Reviewing a minibinder against a Paenibacillus DUF7662 domain-containing protein

Target sequence: MFKFENISRVLQLTDNNQATLKIEHLNELVKEIDPDGFPNSAYDKSWRTWWSNNKSSPKRQCHAWLSVGWQTDVSKSKQGEYITFIRE

Starting binder sequence: SVEIDPEAEILQKFVLFLVRLIRQGEVTSEEEVRRVASVLASRVSNPRVAERIIRIALEILEEYKREEEEEQ

Co-folded model of the target and the binder:
Amino acid sequence: MFKFENISRVLQLTDNNQATLKIEHLNELVKEIDPDGFPNSAYDKSWRTWWSNNKSSPKRQCHAWLSVGWQTDVSKSKQGEYITFIRE
Amino acid sequence: SVEIDPEAEILQKFVLFLVRLIRQGEVTSEEEVRRVASVLASRVSNPRVAERIIRIALEILEEYKREEEEEQ
Repeated sequence: MFKFENISRVLQLTDNNQATLKIEHLNELVKEIDPDGFPNSAYDKSWRTWWSNNKSSPKRQCHAWLSVGWQTDVSKSKQGEYITFIRE
Repeated sequence: SVEIDPEAEILQKFVLFLVRLIRQGEVTSEEEVRRVASVLASRVSNPRVAERIIRIALEILEEYKREEEEEQ
């Protein structure tokens, strides 16, 4: 099972075109699949890159939201606190 | 100002609750998932949203059943 799959499920349930979600709650969902949760790079100075929509690898976390038609917007997000997802 | 979406927070809690029940073996069948999901779905006025809740809950069960089969 994809480590970040539960993020896809929350976004699929969301009716709006923007959703701002607490990172700590997203981490709880991830830990149900992989007990290690998010890596340090999701929280540290590299967090904008970690949460980016870069598709450089098929195993990157962005496939959890891109596969269901969503993107992150780090300009509306806050390091260590919340991530804003957007869709058309 | 950016605000945490209250509806999205409820949906996160629902997904987490359901996933834990499935992993603990307390919910194992489509019928049981429908009962759990229907509690939330019955409180939603939009029938499309209510239907989506049931559908996504069943997809979650299917993913965990597939994962369990792969481990065996």

The site on the target, a DUF7662 domain-containing protein from an unclassified Paenibacillus, has a nonpolar middle (V10, L13, L21, L29) bordered by charged residues (R9, D15, E28, E32). The 72-residue binder covers it with helices 1 and 3, while its N-terminal loop runs beside the target strand carrying T20. All structures and outcomes here are computed, and no statement about binding rests on experiment. Mutations always refer to the binder, and the starting design is the first lead.

Variant 1. L16→A ranks far worse than the starting design. In helix 1, the leucine rests against target E28, L29 and E32. With alanine the complex cannot be modelled reliably, so there are no new contacts to compare. A methyl group probably leaves too much of that surface uncovered.

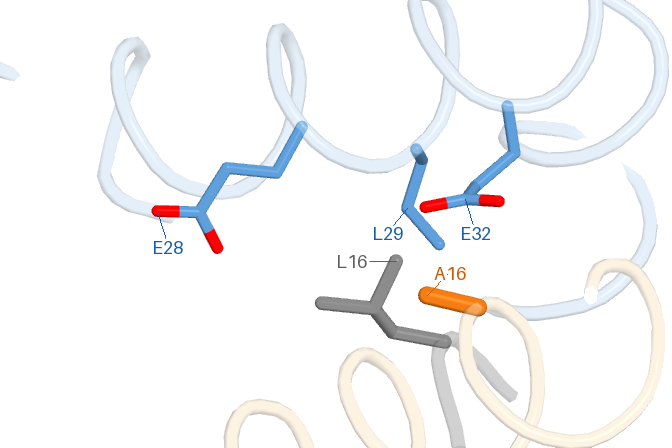
L16→A beside target E28, L29 and E32, with the old side chain in gray, the new one in orange and target residues in blue. Dashes in these pictures mark polar contacts in a single prediction; the text goes by what most predictions agree on, which may be fewer bonds.

Variant 2. R52→K is predicted to strengthen binding greatly and becomes the current lead. Both side chains reach from helix 3 across target L13 to form a salt bridge with target D15. Lysine adds a hydrogen bond to the target T14 backbone, although it sits near the like charge of target R87. Binder N46 and R48 now engage D15 too, so the smaller charged group may let several partners gather around that aspartate.

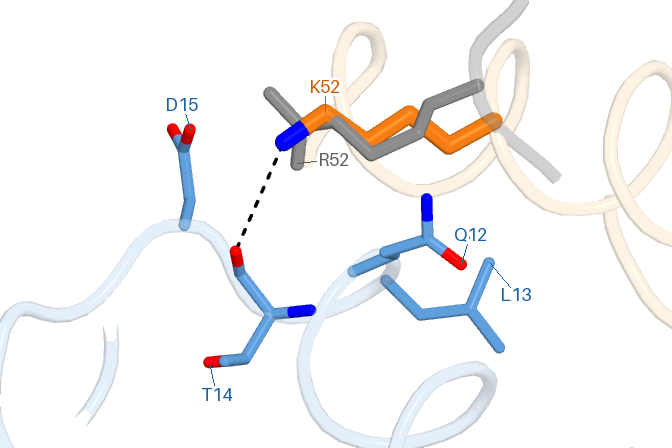
R52→K with target Q12, L13, T14 and D15.

Variant 3. I53→W ranks far below the current lead. This helix 3 isoleucine only grazes target L13, and the tryptophan version yields no dependable arrangement of the two proteins. The large ring may crowd the interface or disturb the binder's own helices.

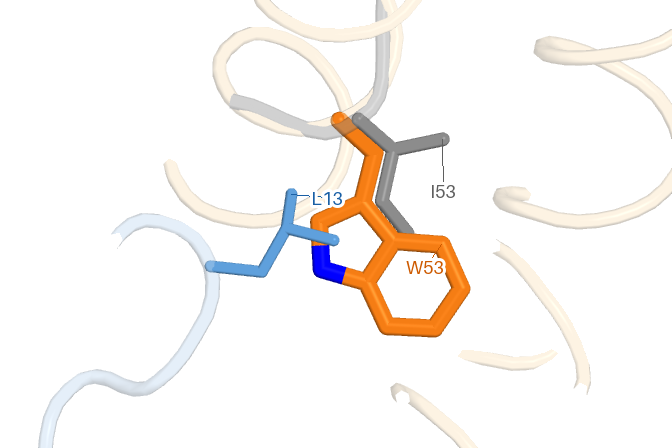
I53→W next to target L13.

Variant 4. L16→A, now on the K52 background, is predicted to weaken binding sharply. Alanine loses target E28 and keeps only faint contact with target L29 and E32. Binder Q12 also loses its hydrogen bond to the target H25 backbone, and binder L11 leaves target T14, suggesting that the leucine helps seat helix 1 as a whole.

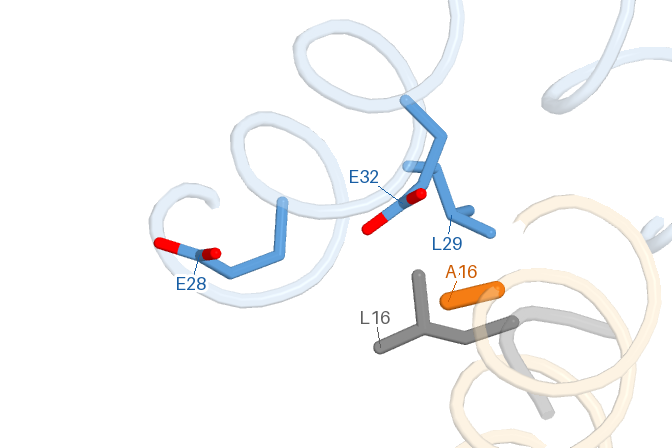
L16→A with target E28, L29 and E32.

Variant 5. I56→M ranks better and joins K52 in the current lead. From helix 3, methionine meets the same target residues as isoleucine: R9, Q12 and L13. Its flexible, unbranched chain may fit them more closely, but the contacts do not explain the gain. The improvement comes even though binder E59 loses its salt bridge to target R9 and binder V19 draws back from target E32.

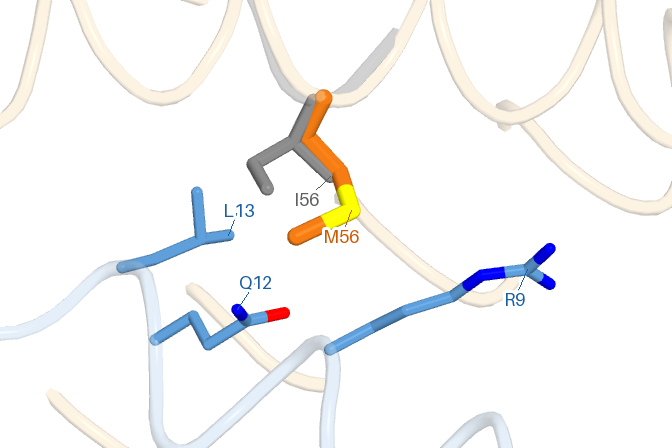
I56→M among target R9, Q12 and L13.

Variant 6. With K52→H, predicted binding weakens greatly. Histidine still lies against target L13, but both the salt bridge to target D15 and the hydrogen bond to the target T14 backbone disappear. Short and mostly uncharged, it seems unable to supply the pairing with D15 that arginine and lysine both provide.

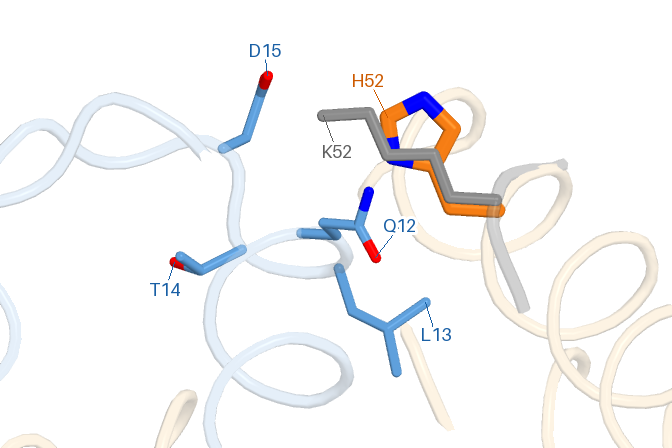
K52→H with target Q12, L13, T14 and D15.

Variant 7. D5→R ranks far worse. In the N-terminal loop, the aspartate forms a backbone-to-backbone hydrogen bond with target T20, whereas arginine keeps no consistent contact. Since that bond does not use the side chain, the mutation probably shifts the loop. Binder E7 also loses its hydrogen bonds to target T14 and N16, and a new salt bridge from binder E9 to target K22 does not compensate.

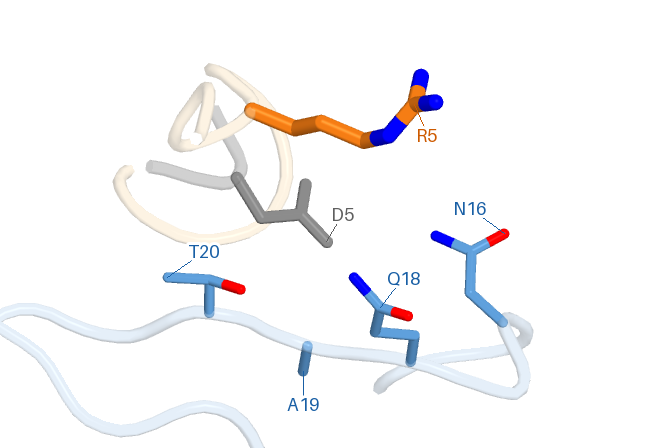
D5→R near target N16, Q18, A19 and T20.

Variant 8. E7→K + N46→I is predicted to weaken binding. In helix 1, glutamate hydrogen-bonds to target T14 and N16, while lysine finds no lasting partner. In the loop before helix 3, isoleucine still touches target D15 but cannot make the asparagine's hydrogen bond. Both mutations remove polar links to the same target loop, and their effects cannot be separated.

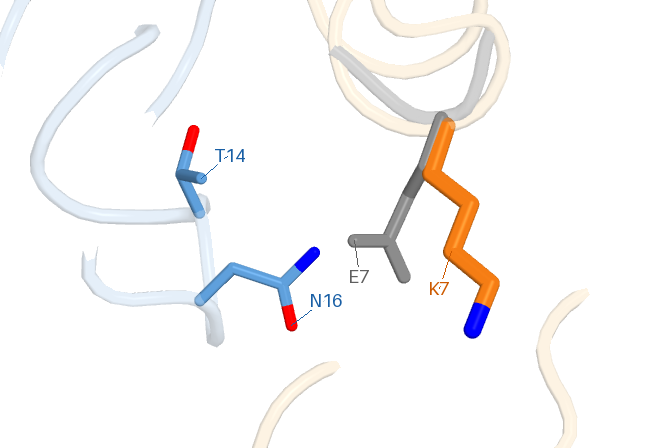
E7→K with target T14 and N16.

Variant 9. V15→I drops far down the ranking. The helix 1 valine nestles among target N6, R9, V10 and L29. Isoleucine keeps the last three and trades N6 for target L13, while binder E7 loses its hydrogen bonds and binder E9 leaves target L21. The space appears so snug that one extra carbon displaces the helix.

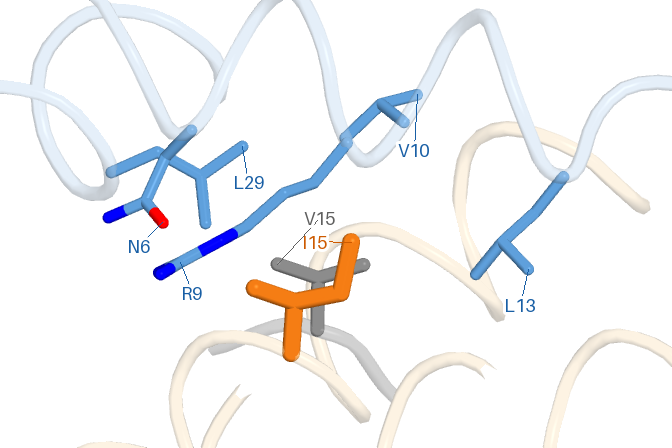
V15→I among target N6, R9, V10, L13 and L29.

Variant 10. I53→V ranks level with the current lead, which stays. Valine preserves the contact with target L13, so a compact nonpolar side chain seems sufficient where tryptophan is not tolerated. Binder K52 loses its hydrogen bond to the target T14 backbone, along with its proximity to target R87, which suggests that this bond is not essential.

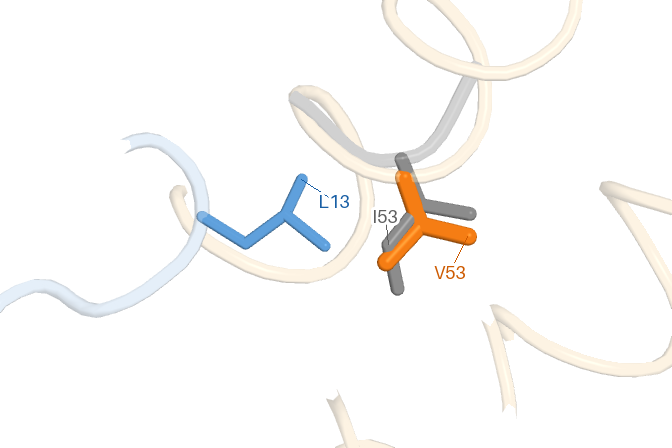
I53→V next to target L13.

Variant 11. E3→Q leaves predicted binding essentially unchanged and is not kept. Either residue in this N-terminal loop position merely brushes target T20. With no charged partner on the target, removing the negative charge apparently matters little.

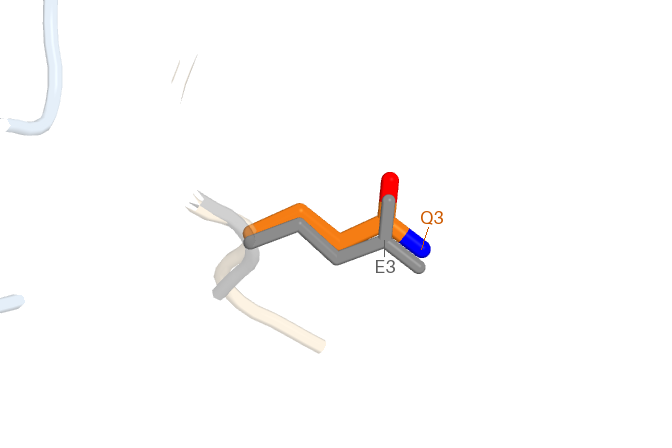
R-group view of E3→Q, with no target residue close enough to be drawn.

Variant 12. R20→Y makes little difference to the ranking, so arginine stays. Tyrosine still leans from helix 1 onto target E32 but gives up the salt bridge. Covering E32 may matter more than pairing with its charge, or a new hydrogen bond from binder Q12 to target E28 may offset the loss.

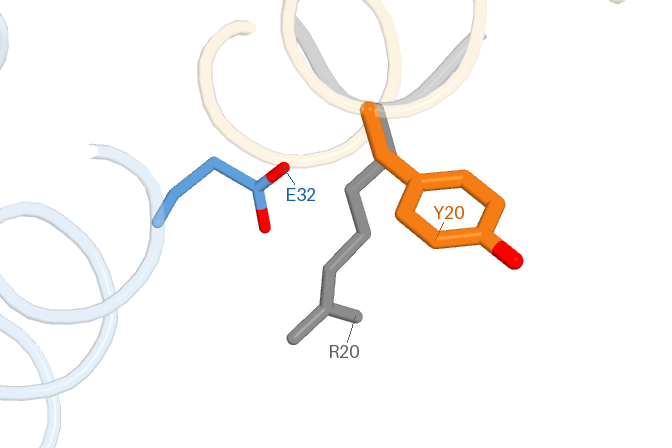
R20→Y beside target E32.

Variant 13. V19→I is predicted to weaken binding substantially. Valine makes only light contact with target N6, R9 and E32, and isoleucine presses more firmly on E32 alone. Further back along helix 1, binder E9 loses target L21 and its hydrogen bond to the target K22 backbone, and binder Q12 loses its bond to target H25. As at position 15, added bulk seems to push the helix out of place.

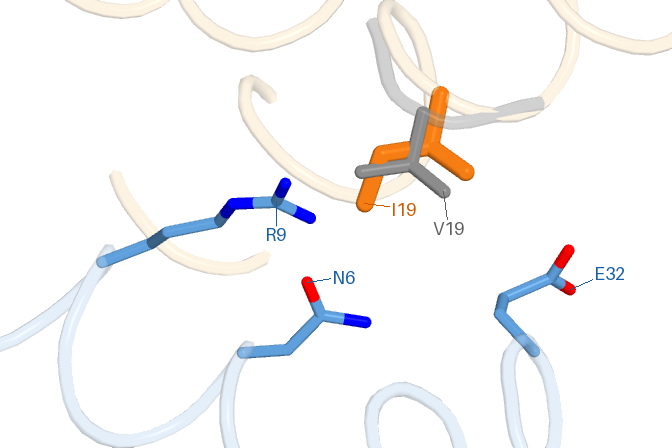
V19→I with target N6, R9 and E32.

Variant 14. L16→A, this time alongside K52 and M56, again ranks far worse. Contact with target E28 vanishes, that with target L29 and E32 becomes marginal, and binder E7 and Q12 lose hydrogen bonds. The same result on each background strongly suggests that the leucine is an anchor.

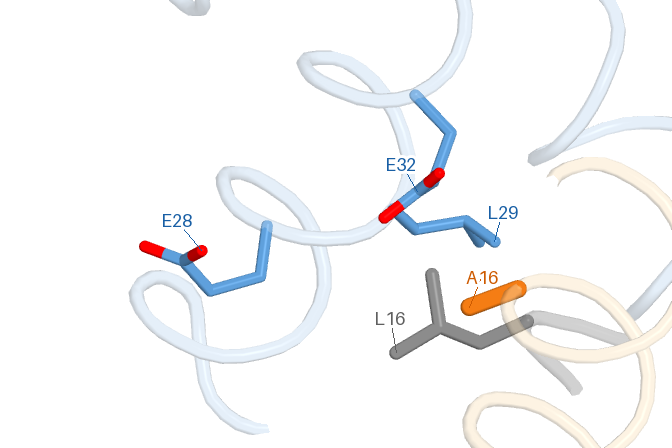
L16→A facing target E28, L29 and E32.

Variant 15. I60→V ranks about the same, and the current lead keeps isoleucine. Both helix 3 side chains lie against target R9, and although binder M56 slips off target Q12, the smaller residue appears to cover the arginine adequately.

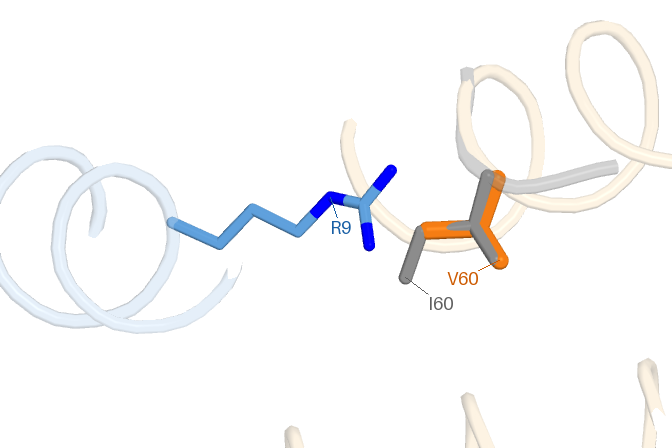
I60→V beside target R9.

Variant 16. Q12→A + E59→R is predicted to strengthen binding, and both mutations are carried forward. In helix 1, alanine keeps target V10 but gives up the glutamine's contacts with target H25 and L29, including the hydrogen bond to the H25 backbone. In helix 3, a glutamate with no regular partner becomes an arginine that just reaches target Q12. Alanine might let helix 1 settle more comfortably, but the contacts offer no clear explanation, and neither mutation can be credited alone.

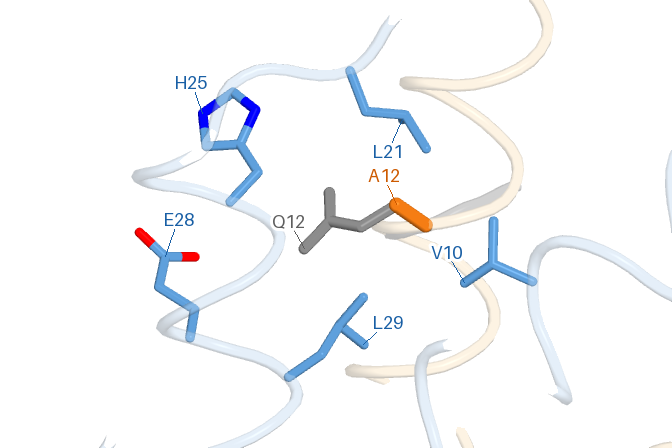
Q12→A with target V10, L21, H25, E28 and L29.

Variant 16 is the best design overall. It carries Q12→A + R52→K + I56→M + E59→R, has a confidently modelled interface and ranks far better than the start.

Final binder sequence: SVEIDPEAEILAKFVLFLVRLIRQGEVTSEEEVRRVASVLASRVSNPRVAEKIIRMALRILEEYKREEEEEQ

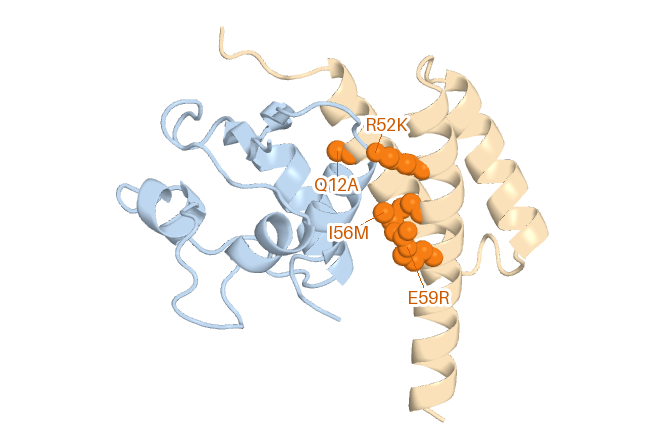
The whole final complex, with the target in pale blue, the binder in pale orange and side chains that differ from the start as orange spheres.

For this target, the predictions favor a closely sized nonpolar face on binder helix 1: leucine at 16 over target E28, L29 and E32, and valine at both 15 and 19. Avoid alanine at 16 and isoleucine at 15 or 19. On helix 3 they favor a positive charge at 52 for target D15, with lysine ahead of arginine and histidine best avoided. Methionine is preferred at 56, over target R9, Q12 and L13. Isoleucine or valine serves at 53 and 60, but tryptophan at 53 is disfavored.

Around the edge, the predictions favor keeping binder D5, whose backbone pairs with target T20, and binder E7 and N46, which hydrogen-bond to the target loop from T14 to N16. Avoid arginine at 5 and the combination of lysine at 7 with isoleucine at 46. Binder A12 and R59 are favored as a pair, while positions 3 and 20 accept glutamine and tyrosine, respectively, with little predicted change.